# Mutating a minibinder against aminodeoxychorismate synthase

Our target was aminodeoxychorismate synthase component I from unclassified Candidatus Hadarchaeia, or possibly one domain of it.

Here is the target sequence: MNSENTAILGPGWGLGKFLTFFENPVEVVIMKGSIRRFFRKLSTLLDDGLIGIGYFGYELSQDFLPVRFRANKLKIGIPPSAFMFFDGGAKISKMFVGKDGETKIEPTIEKREFLRMVERIKEYIAKGDVYEVNISQRFDFVSSCKPLEIFSNLIRAQPAPFTCFLDFSDFQIISGSMELFLKRNGKRIMTRPIKGTRPRHPNVRIDREMVKDLRESEKERAENLMIVDLMRNDLSKVCEFGSVRVTKLFEVEGFSTLYQMFSEVIGRLRNGMSLQDILVATFPPGSVTGAPKMRAMEIIEELEPHRREPYCGATAVVMPTGDFTMSVAIRTMAMRNGYGAFWVGGGITWDSDPEAEYDETVVKAVATCKALGLEKLEV

We began with this helical, 67-residue minibinder: NEEYEELKIFLSNLIKFFLMYLEAHKRKMKRTKDPEERKEVQELSKEIQKIQLKAMRDVIEMMKEVQ

Predicted structure:
């Protein structure tokens, strides 16, 4: 199967319960230089009635916020943003099974370096700079598997609502995200931050205890409320005065494999708010940076030796009406010519244990490793 | 039948895409004044509409096979 210039979307995008395939785009737009020119081109294609599917990379935030990214960081070098535009002739298909291949994964930092990063963050928390910082490590890989096969294996290893495969020919984005960033319908805008996850259990009694434990967790509630507060502030910048509301708080939702705590914030957009205006106010997602966002991003840039690129940005579907859905680009890989990277991170708070946080990143990487043909990280 | 209901939802989305495109085309034609440019817009639109209608027909065929 030739996957060049293809977008594949999972069920959470609202286009169906199957994988939705978009092929043979009318146009591909790569961000080069001017952000104004880029968004103008997107707007023109949407006005022509086309559907845009693409991503906004984490470092695109330097065009929205007073943040600087150092030049000498490790990167694959994909564009800050790119979109494919389609005429809406989508197809549906059932899930498929990818082929196994040979993959070699290498960490970009040692365990000791990760532990020092966690200790530094705790020092910043103790000084009062931040409440939380989401810190990550990058893994490089070489794989004989085709990008589409890796995507198929990722879906099989851990199904998720906002799965997304973007093949721009020269490079590919593979995302297994479970988290909504933003959804716009007309003047209504919504976000649904997630904090706290518990596994489901076959035993009914134990399964009920998982829900109860999650629902009653003071730690999970505090962390979720922090992100809710960030999103309320961000949305207020583009919404009508007094229209931003928390409509769900500390709700627990069940899926086939797990429970998640989420909250929901909505607002009514002011007239004339463009896609770019909304991103300037809200990007990157607070749930994957920290609180306060700007200070957390400065600390991330100080400590991480790598670029995030697609990781902790957003993947997006944008409709000709201006409606859109964006995911938080977590559990996300980037590939180019058999070479790729993925990132694993977590939120660091005052009571975080460095060893435990490192071990958590290894656990979080399991689905990605399985997508690459491995059982787990060997570190 | 769950597969049939899924195909109905997908068909509904394809119809929505088609209607959105028709509205966008109408607006583009209204603002396009140059005769040669108007001709190019019309020809491209005819081609895109054919693709969209084919996608709808294919889904309808799949729905018939599932029944």
């Amino acid at each position: 199967m030739n996957s060049e210039n293809t977008a594949i979307l999972g069920p959470g995008w609202g286009l169906g319960k199957f994988l939705t395939f978009f092929e043979n785009p009318v146009e591909v737009v790569i961000m080069k230089g001017s952000i104004r020119r880029f968004f103008r081109k997107l707007s023109t294609l949407l006005d022509d009635g086309l559907i845009g599917i693409g991503y906004f990379g984490y470092e695109l935030s330097q065009d929205f916020l007073p943040v600087r990214f150092r030049a000498n960081k490790l990167k694959i070098g994909i564009p800050p943003s790119a979109f494919m535009f389609f005429d809406g002739g989508a197809k549906i298909s059932k899930m498929f099974v990818g082929k196994d291949g040979e993959t070699k994964i290498e960490p970009t930092i040692e365990k000791r370096e990760f532990l020092r990063m966690v200790e530094r963050i705790k020092e910043y928390i103790a000084k009062g700079d931040v409440y939380e910082v989401n810190i990550s490590q990058r893994f490089d890989f070489v794989s004989s598997c085709k990008p589409l096969e890796i995507f198929s294996n990722l879906i099989r290893a851990q199904p998720a609502p906002f799965t997304c495969f973007l093949d721009f020919s020269d490079f590919q984005i593979i995302s297994g995200s479970m988290e909504l960033f933003l959804k716009r319908n007309g003047k209504r805008i919504m976000t649904r931050p997630i904090k706290g996850t518990r596994p489901r259990h076959p035993n009914v009694r134990i399964d009920r205890e998982m829900v109860k434990d999650l629902r009653e967790s003071e730690k999970e509630r505090a962390e979720n409320l922090m992100i809710v507060d960030l999103m309320r502030n961000d949305l207020s910048k583009v919404c009508e005065f007094g229209s931003v509301r928390v409509t769900k708080l500390f709700e627990v939702e069940g899926f086939s494999t797990l429970y998640q705590m989420f909250s929901e914030v909505i607002g009514r957009l002011r007239n004339g708010m463009s896609l770019q205006d909304i991103l300037v106010a809200t990007f990157p997602p607070g749930s994957v940076t920290g609180a306060p966002k700007m200070r957390a991003m400065e600390i991330i840039e100080e400590l991480e030796p790598h670029r995030r690129e697609p990781y902790c940005g957003a993947t997006a579907v944008v409709m000709p009406t201006g409606d859109f859905t964006m995911s938080v680009a977590i559990r996300t890989m980037a590939m180019r010519n058999g070479y790729g990277a993925f990132w694993v991170g977590g939120g660091i708070t005052w009571d975080s244990d460095p060893e435990a946080e490192y071990d958590e990143t290894v656990v979080k990487a399991v689905a990605t490793c399985k997508a690459l043909g491995l059982e787990k990280l060997e570190v | 039948n769950e597969e049939y209901e899924e195909l109905k939802i997908f068909l509904s989305n394809l119809i929505k895409f088609f209607l959105m495109y028709l509205e966008a085309h109408k607006r583009k034609m209204k603002r396009t004044k140059d005769p040669e440019e108007r001709k190019e817009v019309q020809e491209l639109s005819k081609e895109i509409q054919k693709i969209q209608l084919k996608a709808m027909r294919d889904v309808i065929e799949m729905m018939k096979e599932v029944q």

The site on the target was built mostly from strands and loops. It mixed hydrophobic residues, including Leu15, Phe22, Ile51, Ile92 and Met319, with glycines and charged residues such as Lys17, Asp48, Asp87 and Lys94.

Every structure and binding effect you will meet here was computed, and none was measured. At each step, a script mutated the working design, meaning the best design so far, and the two were compared. The starting binder, our first working design, could not be placed reliably on the target.

## Phe10→Leu

The first step, Phe10→Leu in the binder's first helix, was disfavored by the calculation. An aromatic ring gave way to a smaller, branched side chain. Neither version had a dependable position on the target, so contacts could not tell us why, and Phe10 stayed.

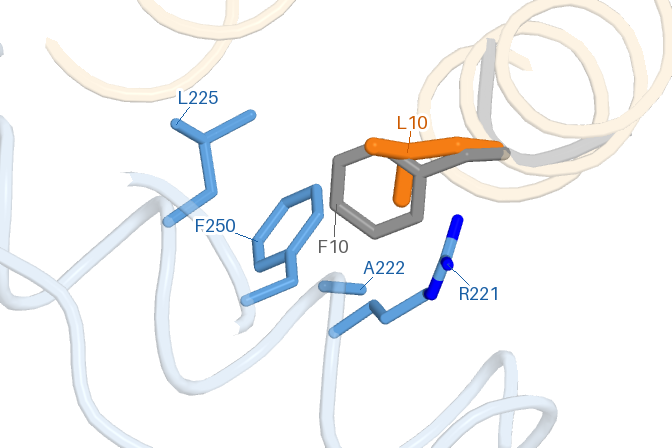
Phe10→Leu, with the old binder laid onto the new pose, showing the old side chain in gray, the new one in orange, and target Arg221, Ala222, Leu225 and Phe250 in blue. Only one of the repeated predictions is pictured each time, with dashes for its possible hydrogen bonds; some don't hold up in repeat predictions, and the text doesn't count them.

## Met62→Val

With Met62→Val, in the second helix, computed binding went down. Valine branches close to the backbone and suits helices less well than methionine. That may have mattered, though there was no trustworthy interface to inspect. The methionine was retained.

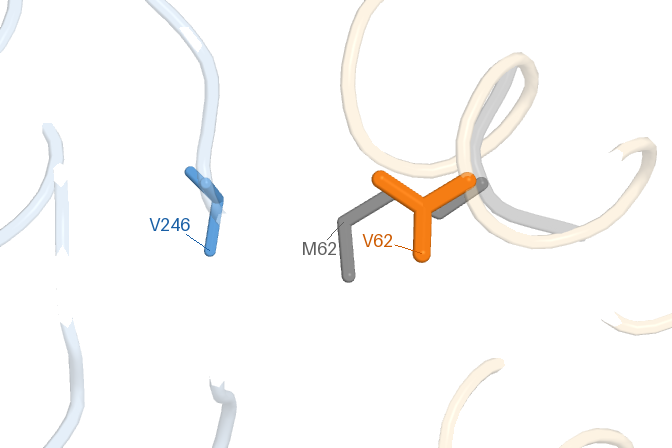
Met62→Val near target Val246, with the old binder overlaid on the new pose.

## Phe17→Gly

Back in the first helix, Phe17→Gly was computed to be unfavorable and was dropped. Glycine removed a large hydrophobic side chain and probably loosened the helix. Either could have hurt, but the binder's placement remained uncertain.

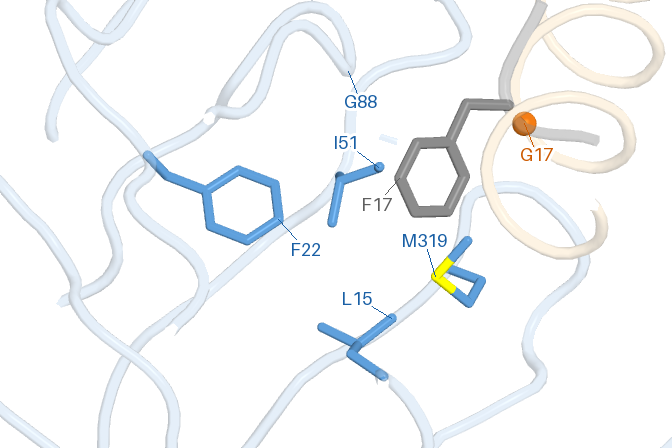
Phe17→Gly with target Leu15, Phe22, Ile51, Gly88 and Met319.

## Ala55→Asp

The calculation disfavored Ala55→Asp in the second helix, so the alanine remained. Aspartate brought a negative charge and a weaker preference for helices. Without reliable contacts, these were only possible causes.

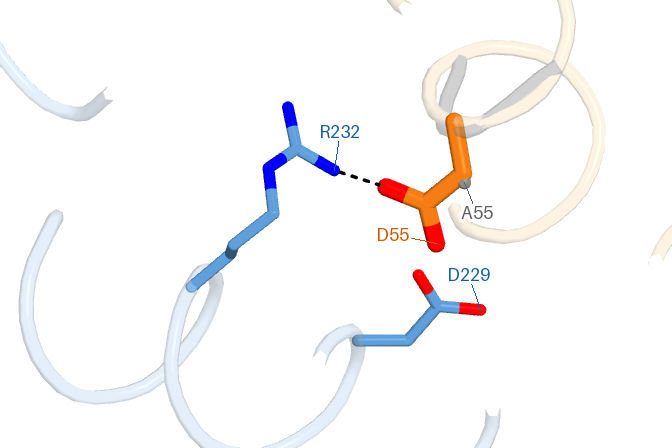
Ala55→Asp beside target Asp229 and Arg232, with the old binder superimposed on the new pose.

## Arg27→Lys

Computed binding went down with Arg27→Lys, late in the first helix. The mutation kept the positive charge but traded a broad guanidinium group for a compact amine. No settled pose emerged to explain the result, and the working design was unchanged.

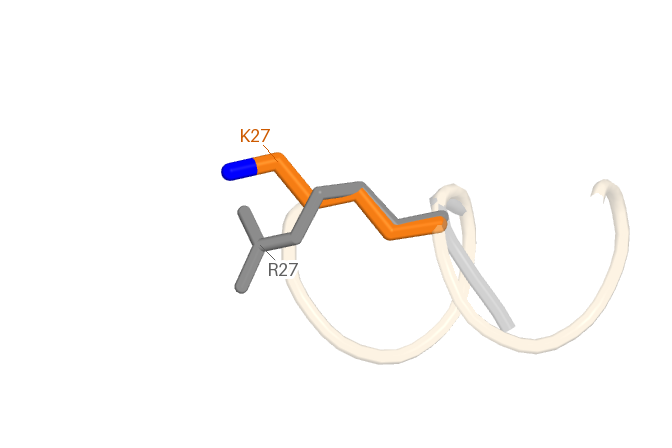
Arg27→Lys, with the old binder laid onto the new pose and no target residue near enough to draw.

## Glu65→Ala

Near the end of the second helix, Glu65→Ala was computed to be unfavorable. It removed a negative charge, but the binder still lacked a well-defined position, leaving the cause open. The glutamate was kept.

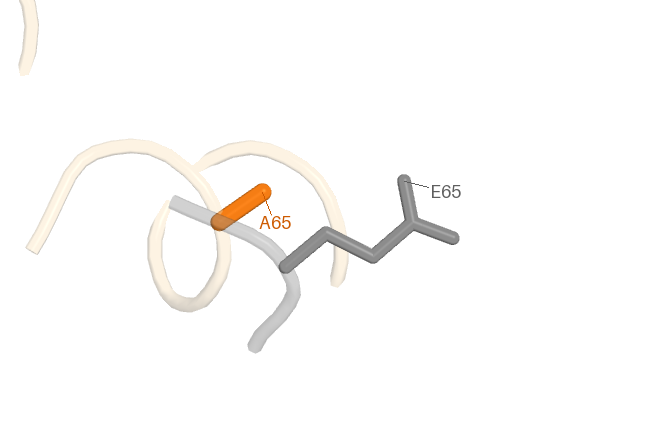
Glu65→Ala, with no target residue close enough to be shown.

## Arg27→Met

Arg27→Met was disfavored by the calculation and set aside. This time the side chain stayed long but lost its charge. Since lysine had also fared worse than arginine, charge alone seemed unlikely to explain the preference, and there were no credible contacts to take us further.

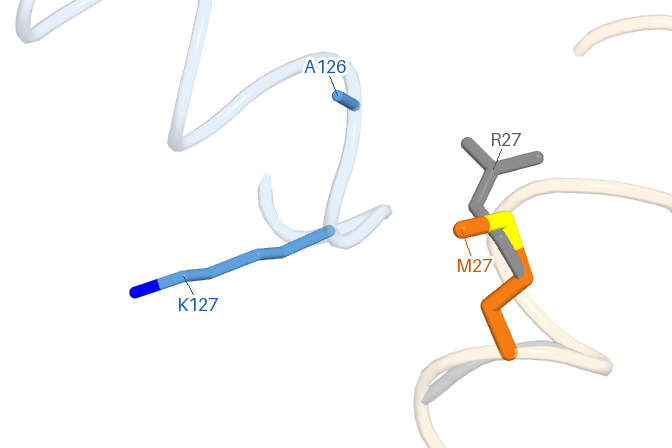
Arg27→Met near target Ala126 and Lys127, with the old binder overlaid on the new pose.

## Phe17→Glu

After Phe17→Glu, computed binding went down, and the phenylalanine stayed. The pose was again unresolved. Still, glutamate and glycine had both removed an aromatic ring, which suggested that this position benefited from hydrophobic bulk.

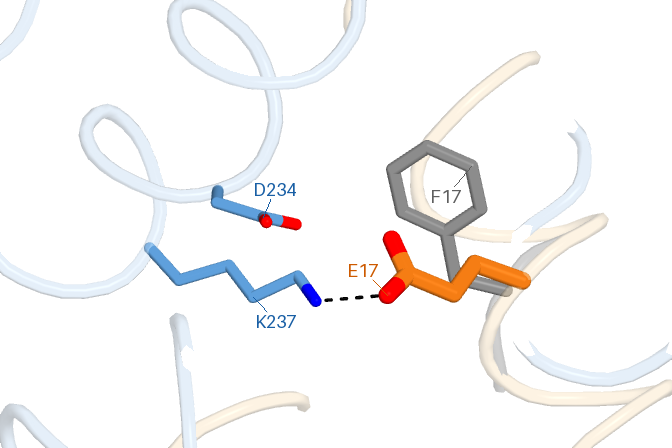
Phe17→Glu beside target Asp234 and Lys237, with the old binder superimposed on the new pose.

## Met20→Trp

Met20→Trp, one turn farther along the first helix, was computed to be unfavorable. A flexible side chain became a large, rigid one, and the binder's location stayed too uncertain to interpret. The starting sequence remained our working design.

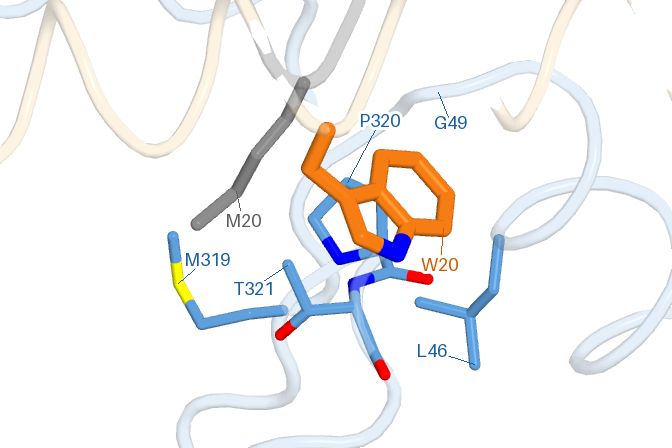
Met20→Trp with target Leu46, Gly49, Met319, Pro320 and Thr321.

## Phe17→Trp

With Phe17→Trp, computed binding went up sharply. For the first time, the binder took a well-defined position on the target. Its Trp17 rested against the target's strand residues Phe22, Ile51 and Met319, and against Gly88 in a loop.

Why might tryptophan have suited this spot? Its double ring offers more surface than phenylalanine's single one, and it plausibly covered this hydrophobic patch well enough to anchor the helix. That reading also fit the losses with glycine and glutamate, which offered far less nonpolar surface. The mutation entered the working design.

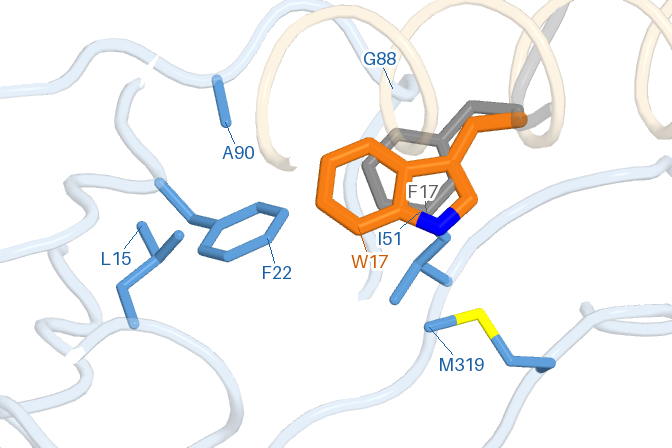
Phe17→Trp among target Leu15, Phe22, Ile51, Gly88, Ala90 and Met319.

## Ile51→Arg

Ile51→Arg, in the binder's second helix, was favored by the calculation. The isoleucine had only grazed target Asp87 and Gly89, whereas the arginine formed a salt bridge with Asp87. A long, positive side chain was probably a better partner for that acidic loop residue.

Contacts shifted elsewhere too. Binder Trp17 now reached target Leu15, and binder Gln52 settled against target Asp87. Meanwhile, binder Ile9 and Phe10 let go of target Leu15, and binder Glu6 lost its hydrogen bond to the backbone of target Gly16. The salt bridge may therefore have been only part of the story. Arg51 was carried forward alongside Trp17.

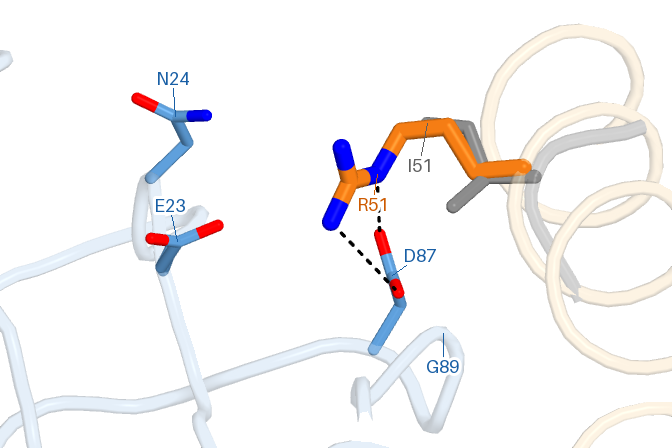
The binder's Ile51→Arg with target Glu23, Asn24, Asp87 and Gly89.

## Asn13→Leu

Asn13→Leu, in the first helix, left computed binding about the same. Both side chains leaned on target Leu15, while binder Met20 lost touch with target Pro320. You might have expected leucine against leucine to help, but it found no new partner, and any benefit may have been offset by that loss. The working design kept Asn13.

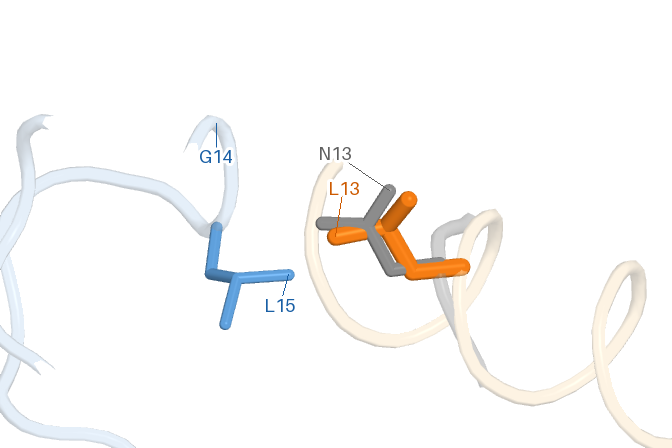
Asn13→Leu next to target Gly14 and Leu15.

## Met20→Trp, alongside Trp17 and Arg51

Tried again in the updated working design, Met20→Trp was computed to be roughly neutral. Methionine had lain against target Pro320 and Thr321. Tryptophan kept those neighbors and added target Met319, while binder Ala24 came up against target Asp48.

Notice that the extra contacts brought no clear predicted gain. Added bulk at this position had helped in neither background, so Met20 stayed.

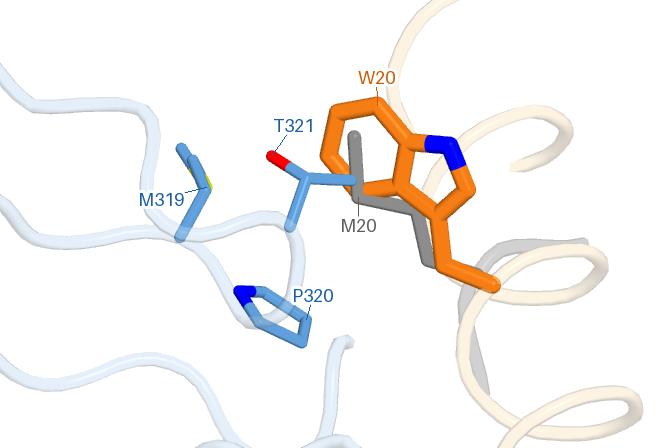
Met20→Trp beside target Met319, Pro320 and Thr321.

## Glu6→Asp

Computed binding was essentially unchanged by Glu6→Asp, early in the first helix. The shorter acid still touched target Lys17 and Phe18, but lacked glutamate's hydrogen bond to the Lys17 backbone.

Elsewhere, binder Ile9 regained target Leu15, and binder Asn13 made a hydrogen bond to the backbone of target Gly14. Binder Leu7, Phe10 and Gln52 parted from target Ile92, Lys91 and Asp87, respectively. These gains and losses may have cancelled, and the mutation was not adopted.

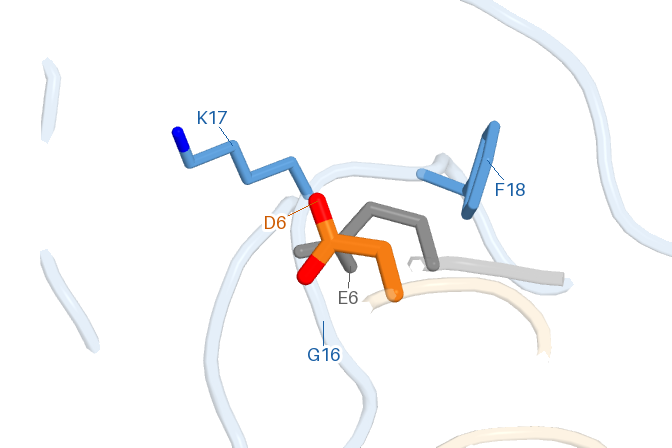
Glu6→Asp with target Gly16, Lys17 and Phe18.

## Phe17→Trp and Ile51→Arg together

The best design overall carried Phe17→Trp and Ile51→Arg. The calculation favored it strongly over the start, and its interface was predicted with confidence.

Here is its sequence: NEEYEELKIFLSNLIKWFLMYLEAHKRKMKRTKDPEERKEVQELSKEIQKRQLKAMRDVIEMMKEVQ

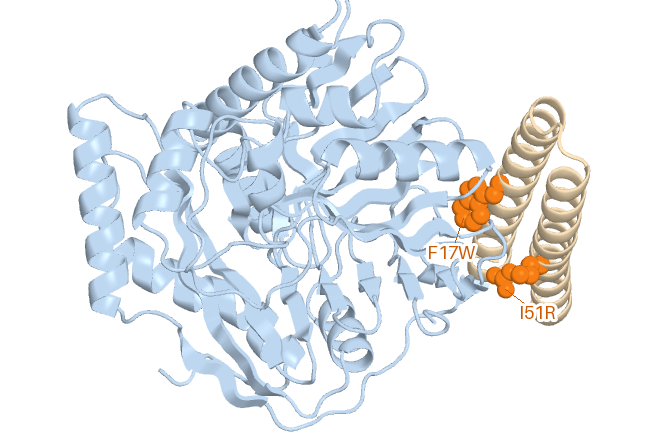
The whole final complex, with the target in pale blue, the binder in pale orange, and the side chains from Phe17→Trp and Ile51→Arg as orange spheres.

So what did this target want from a binder? Above all, the predictions favored a large aromatic side chain, tryptophan, at binder position 17, against target Leu15, Phe22, Ile51, Gly88 and Met319. Next came a positive arginine at binder position 51, facing target Asp87.

Around these, the modelled interface used nonpolar side chains: binder Phe10 against target Thr20 and Ala90 through Ile92, binder Leu7 and Met62 against target Ile92, binder Met20 against target Pro320 and Thr321, and the binder's small Ala55 against target Gly89. Salt bridges joined binder Glu2 and Glu3 to target Lys17 and Lys94, respectively, and binder Lys28 and Arg31 to target Asp48, although no step tested them.

The predictions argued against glycine or glutamate at binder position 17, and against leucine at 10, tryptophan at 20, lysine or methionine at 27, aspartate at 55, valine at 62 and alanine at 65, all judged before the binder had a reliable pose. Once it had one, they gave no clear reward for more hydrophobic bulk at 13 or 20, or for a shorter acid at 6.